The starting design is a 63-residue minibinder that lays a helix and its first strand against a plant UDP-glycosyltransferase.

Target sequence: MANLPKQPHILIIPFPAQGHMLPLLDLTHHLATHGLTITILVTPKNLPIINPILSSSPNIHSFVLPFPHHPALPAGVENVKDIGNHGNISIVKSLANLQTPIIEWFNSHSNPPVAIIYDFFLGWTQHLSNKLGIHRICFFSSGAFLISVLGYAMRNISSVRSNKTMTVFHDLPDSPSFAWEHLPSLVRAYKESDPDWEFIVDGHIANESSELGLGCEHF

Starting binder: MKLTIRPADGDVTIATESDDDVRVLDGDGNELARFPPDVDPVDVLVAVIRALNDGYEVEVVEE

Predicted structure:
Amino acid sequence: MANLPKQPHILIIPFPAQGHMLPLLDLTHHLATHGLTITILVTPKNLPIINPILSSSPNIHSFVLPFPHHPALPAGVENVKDIGNHGNISIVKSLANLQTPIIEWFNSHSNPPVAIIYDFFLGWTQHLSNKLGIHRICFFSSGAFLISVLGYAMRNISSVRSNKTMTVFHDLPDSPSFAWEHLPSLVRAYKESDPDWEFIVDGHIANESSELGLGCEHF
Amino acid sequence: MKLTIRPADGDVTIATESDDDVRVLDGDGNELARFPPDVDPVDVLVAVIRALNDGYEVEVVEE
């Protein structure tokens, strides 16, 4: 009887930082004009940031989950602005604890998402997408040059950290060089002994530059 | 706005400066959609999402 196709549904998982969220919300607004159903995962302190696009488009919905506890994060921290860039890894790890309630929501949904659009910091979504049997689409909020620098530095992290005076990026156009203090804050915050590092290195910075990633059917 | 799209552990970079068409392929290499080089990256993303909704495996190439 009702054999009309449902509108495709996308789950969007932002990283809670101004420079990451705002570009992703611009994409979200654009997607809404194409008849997609969109759900944005947010925590309560970040809900006001998305209220304007929720008000402007009936196709965009919020999914609000409590920010999970993490020992390295003071109470009330839900956004990078609350703690600074040194909290990036802890925020990523804490958000990974939302997987269980996301799976419960997905399984109860009458029109579940066909894909996840996720911020490039959220490599743990690979585990989520595998569990749900759906694809994920990586959103890079930063320009291609910065992503290439980050990728190269992370793939060569032992060398970069052992020689903290100057790093030359031989594989990038014009072989740029940067002093330690000018490298991205994520590179400078790397802790080799951190057991959760795979959430950062293997999940979203695993390949080189323009060769980033492969098709989702293999994962 | 320029986008880099990464399905699963793959990355799809939608370049606005390429001379090649952008093609959306299924898992067998059959063409599902084709766009000129100056396509709006969001239109490619929408085509990918609709193909996924229809149950296709999807790859995006510039050829």

On the binder's helix, L45 and I49 cover a hydrophobic patch formed by target I10, L27, L31, L36 and I137, while D43 and R50 hydrogen-bond to target H34. On the strand, L3, T4 and I5 meet target F139, F140 and I137, respectively. Every structure and change in binding described here is computed, not measured.

What does R6->S + V46->Q + Y56->S do to this design? It is predicted to weaken binding. S6 forms a backbone hydrogen bond with target R136, which arginine only grazed, but the binder shifts. Q46 still rests on target H34 and position 56 stays out of contact, so no single cause stands out.

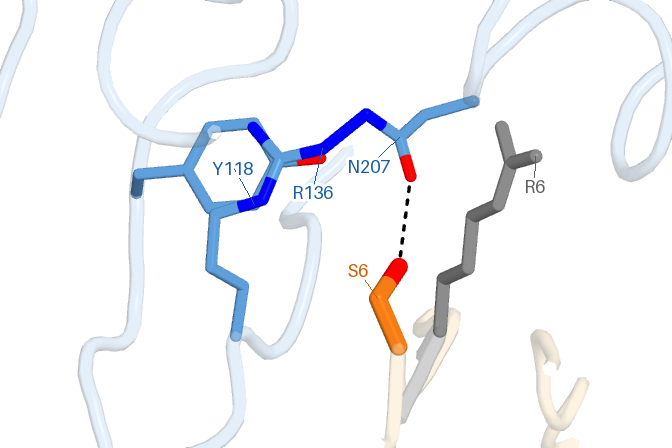
R6->S near target Y118, R136 and N207, with the old side chain gray, the new one orange and target residues blue. Only one of the repeated predictions is pictured each time, with dashes for its possible hydrogen bonds; only those that persist from model to model count as bonds in the text.

How about R6->N + D43->N? Predicted binding is essentially unchanged. The binder moves, N6 has no lasting partner, and N43 loses aspartate's hydrogen bond to target H34, suggesting that this bond is dispensable here. The starting design remains the baseline.

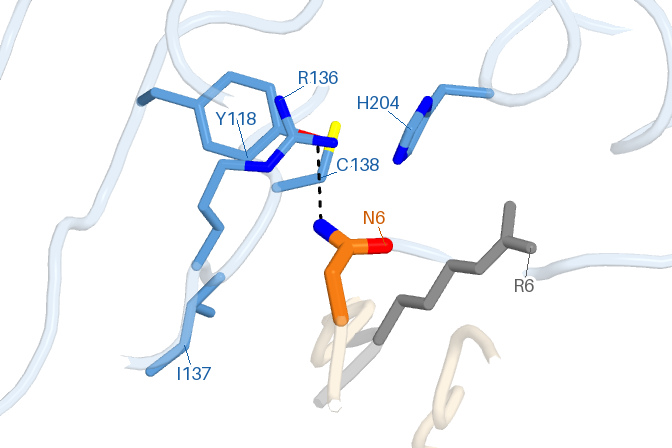
R6->N beside target Y118, R136 and H204.

What happens with L45->K + I49->K? The mutant is predicted to destabilize the complex severely, and no reliable pose emerges. Both original side chains lie on the target's hydrophobic patch, where lysines would probably have to shed water with no opposite charge to compensate.

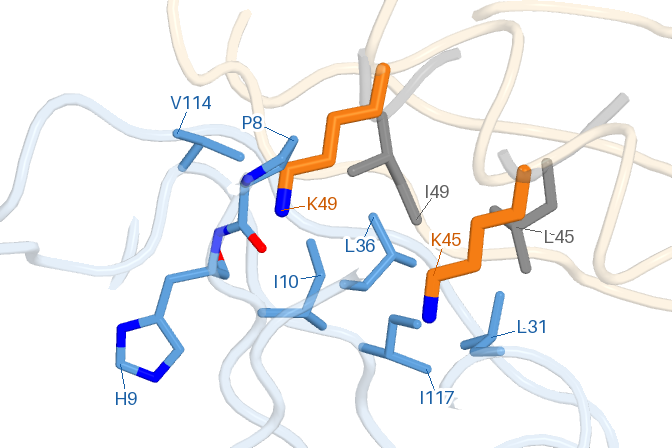
L45->K + I49->K overlaid on the baseline pose, near target I10, L31 and L36.

How does L3->F + I5->V + R6->Q compare? It runs about level with the baseline in silico and is not kept. F3 trades target L27 and F139 for I137, which V5 also touches, while Q6 hydrogen-bonds to target R136. Gains and losses may cancel.

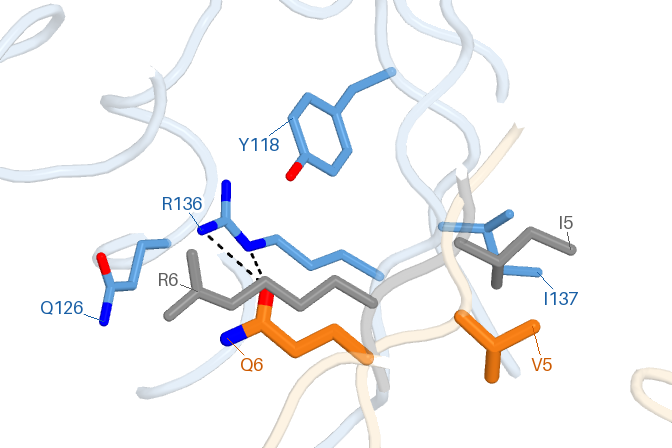
I5->V + R6->Q with target R136 and I137.

What about L52->Y alone? This substitution is predicted to strengthen binding. Leucine contacts target H135, whereas tyrosine reaches both H135 and I137 as the pose adjusts. Its broad ring plausibly covers more of the hydrophobic patch's edge. Y52 joins the baseline.

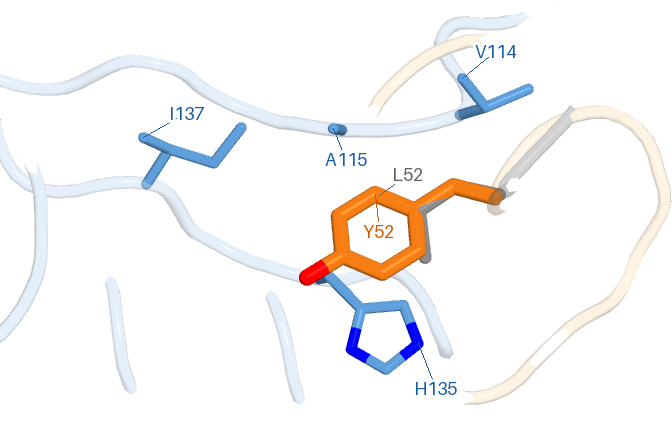
L52->Y beside target H135 and I137.

Where does P7->I + D11->V + V48->I lead? The trio is predicted to stabilize the complex. None of these positions holds a steady contact in the Y52 baseline. Now I7 lies against target I137, which I48 also brushes, and V11 meets target F140 and makes a backbone hydrogen bond to target S210. In the shifted pose, binder L3 regains target L27 and F139, and binder T4 pairs with the backbone of target F140. Added nonpolar surface may seat the strand better, though the credit cannot be divided. All three carry forward.

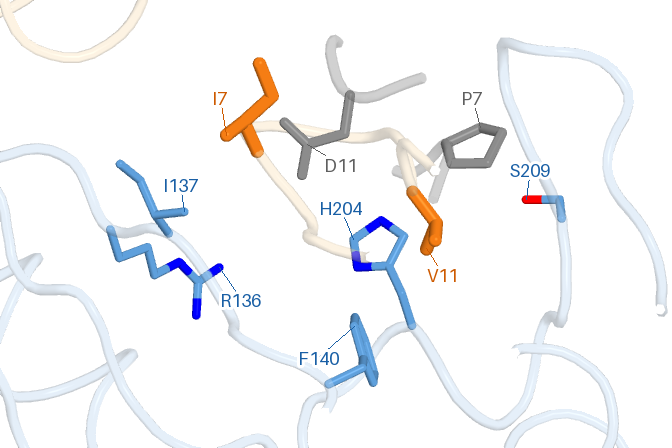
P7->I + D11->V near target I137, F140 and H204.

And N53->G? It underperforms in silico. Asparagine nestles against target P8 and V114, while glycine keeps only a glancing contact with V114. Lost packing is a likely reason, and glycine's flexibility may also loosen the helix.

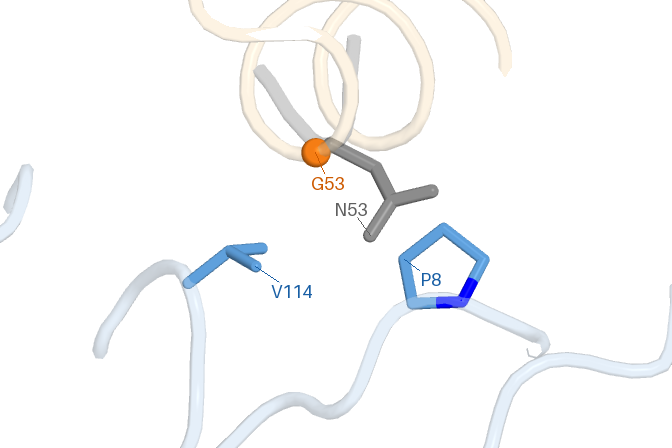
N53->G next to target P8 and V114.

What follows from L3->D + A8->L + L45->F? Binding is predicted to weaken sharply. D3 gives up target L27 and F139, poor partners for a charge, and position 8 remains unengaged. F45 extends to target I117, L212 and L214, but the binder shifts and its T4 and I5 lose their hold. Broader helix contact apparently cannot make up for a displaced strand.

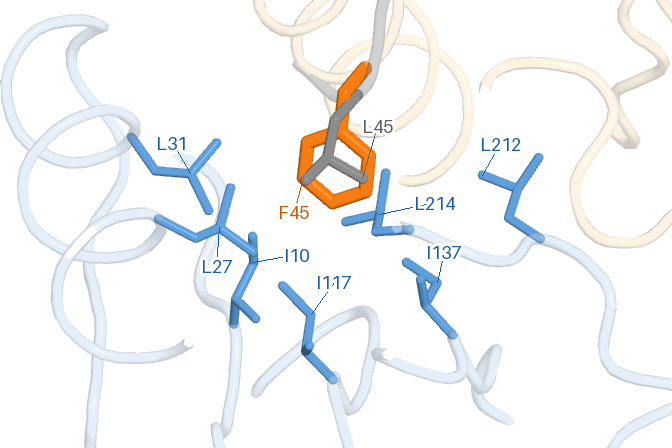
L45->F among target L31, I117, I137 and L212.

How does D43->H + V46->Y fare? It underperforms badly in silico. In the baseline, V46 sits against target H34 and D43 skims it. Two rings may crowd that spot, but without a trustworthy pose for the mutant this is conjecture.

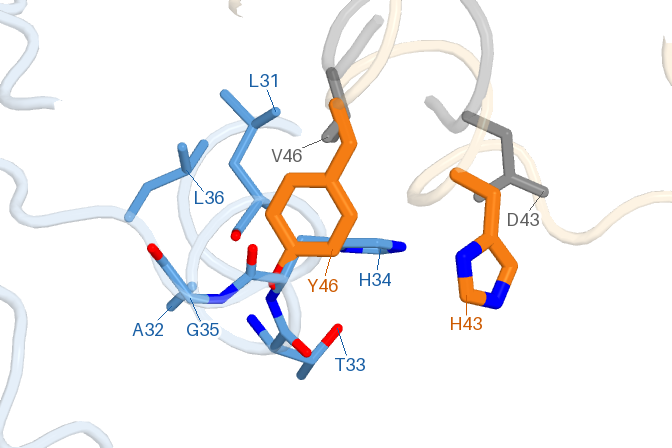
D43->H + V46->Y overlaid on the baseline pose around target H34.

What comes of T4->V + Y52->L + N53->A? The set is predicted to destabilize the complex greatly. A53 retains target P8 and V114, but L52 lets go of target I137, undoing the earlier gain. V4 loses threonine's packing and backbone bond with target F140, and binder L3 and I5 lose contacts as the pose moves.

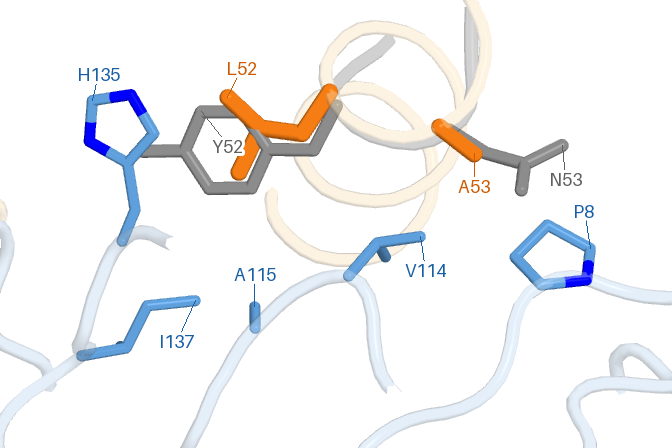
Y52->L + N53->A facing target P8, V114, H135 and I137.

What would you expect of R6->Y + E59->L + E62->S? Predicted binding weakens. In this baseline R6 is well engaged, with a salt bridge to target D202 and a backbone bond to target C138. Tyrosine cannot replace the charge and settles by target I147 and G213 in an altered pose. Positions 59 and 62 contact nothing on the target before or after, making position 6 the likeliest cause.

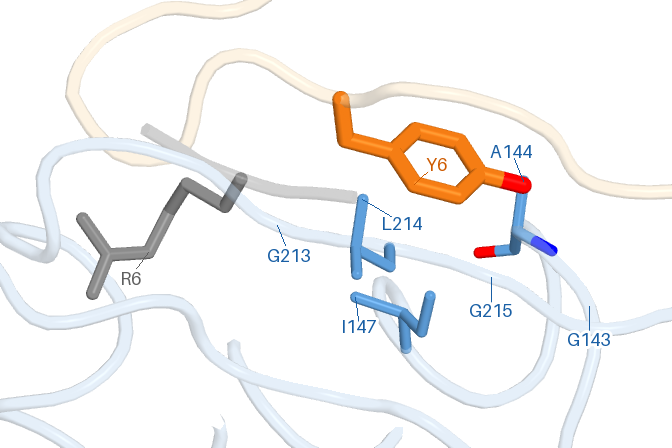
R6->Y near target I147 and G213.

How does the complex respond to P36->G? It is predicted to be strongly destabilized. Neither residue in this binder loop touches the target, so local contacts offer no explanation. Yet the binder moves and its strand loses contacts with target F139 and F140. Perhaps proline's rigidity supports the fold.

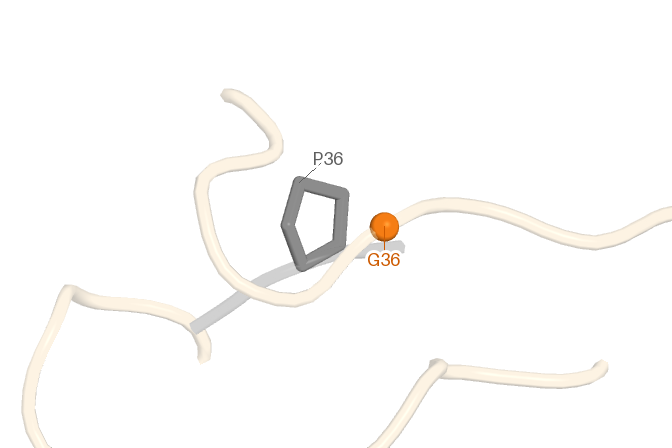
P36->G, with no target residue close enough to draw.

What of M1->Y + D9->N + V42->L? This mutant underperforms by a wide margin in silico. L42 adds target H34 to valine's partners, H30 and L31, but Y1 drops methionine's contact with target H30, and position 9 stays peripheral. The pose shifts, costing binder L3 its packing and T4 its backbone bond, which may explain the decline.

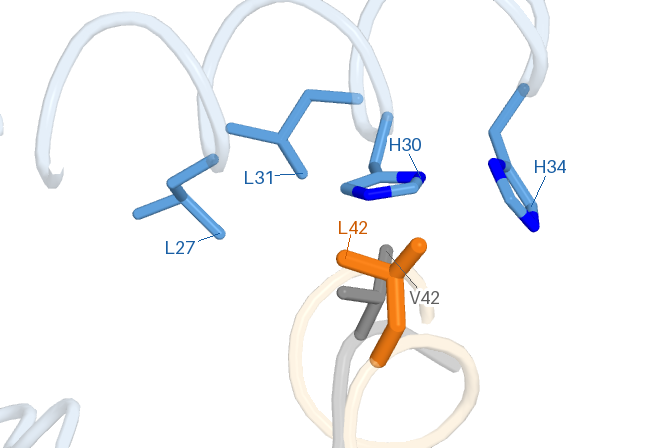
V42->L against target H30, L31 and H34.

Which way does T13->I + E59->R go? The pair is predicted to strengthen binding. Isoleucine, like threonine, only brushes target L212, and position 59 remains off the interface, so the contacts do not explain the gain. Both substitutions enter the baseline.

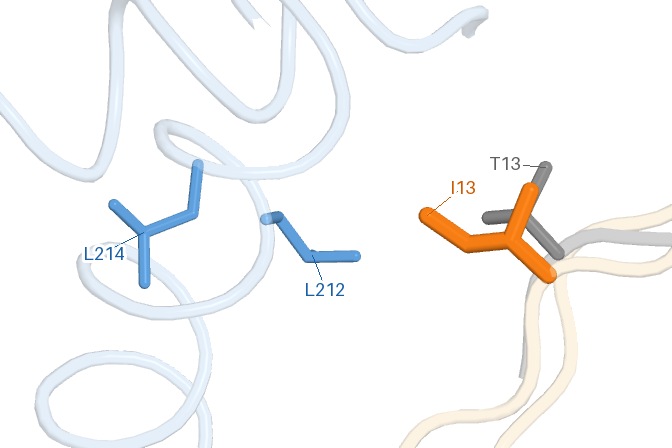
T13->I near target L212 and L214.

What is the effect of T4->I + I5->K? The prediction is much weaker binding. Position 4 leaves target F140, position 5 leaves target I137 and F139, and binder R6 loses its backbone bond to target C138. A lysine facing those nonpolar residues could dislodge the strand, although its effect is not isolated.

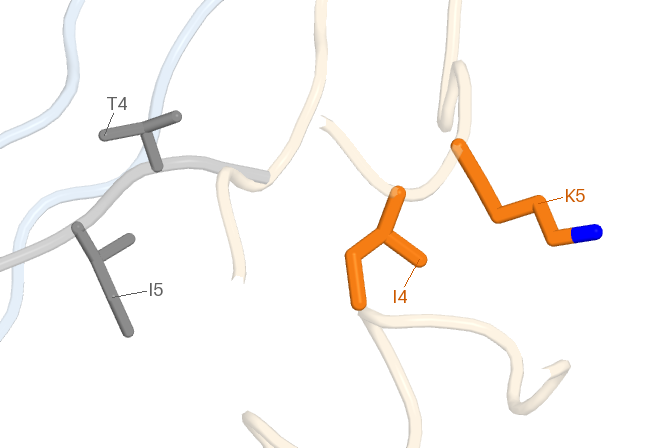
T4->I + I5->K, with no target residue within drawing range.

And how does D9->H + N53->M turn out? It is predicted to destabilize the complex substantially. Position 9 has no partner either way. M53 keeps target P8 and V114 and adds K6 and Q7, but the binder repositions: its L3 loses target L27 and F139, and its T4 switches backbone partners from target F140 to G215. Again, extra helix contacts seem not to offset a displaced strand.

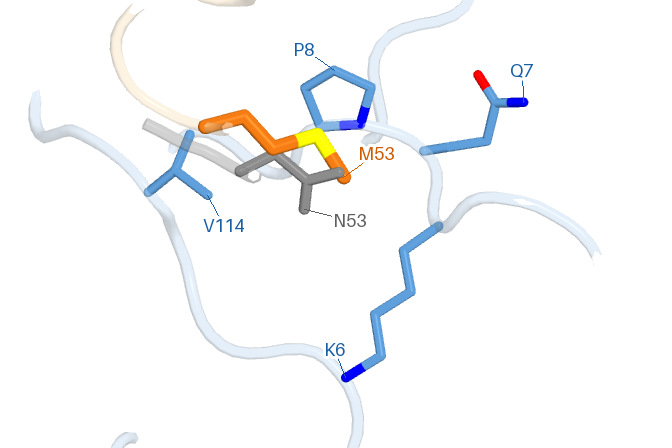
N53->M alongside target K6, Q7, P8 and V114.

The best design carries P7->I + D11->V + T13->I + V48->I + L52->Y + E59->R and far outperforms the starting design in silico.

Its sequence: MKLTIRIADGVVIIATESDDDVRVLDGDGNELARFPPDVDPVDVLVAIIRAYNDGYEVRVVEE

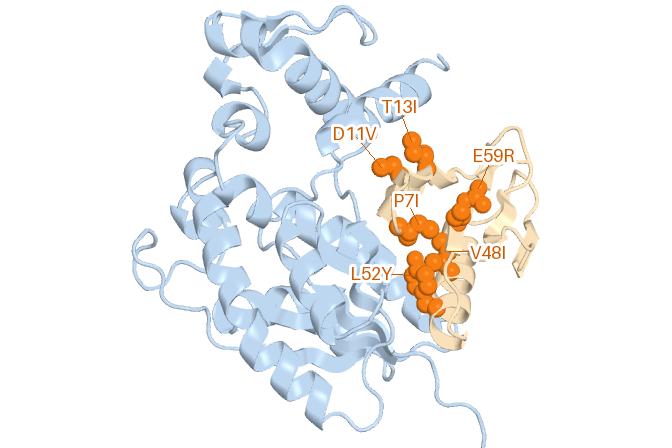
The final complex, with the target pale blue, the binder pale orange and the substituted side chains as orange spheres.

The predictions favor a binder that seats its helix and strand together. On the helix, that means nonpolar L45 and I49 over the hydrophobic patch, compact V42 and V46 by target H30 and H34, tyrosine at 52 spanning target H135 and I137, and asparagine at 53 against target P8 and V114. On the strand, it means nonpolar residues at 3, 5 and 7 for target L27, F139 and I137, backbone pairing from T4 and R6 to target F140 and C138, and arginine's charge near target D202.

The predictions disfavor glycine at binder positions 36 and 53. On the evidence of combined substitutions, they also disfavor charges at 3, 5, 45 and 49, and bulkier helix residues whose new contacts come with a loss of the strand's grip.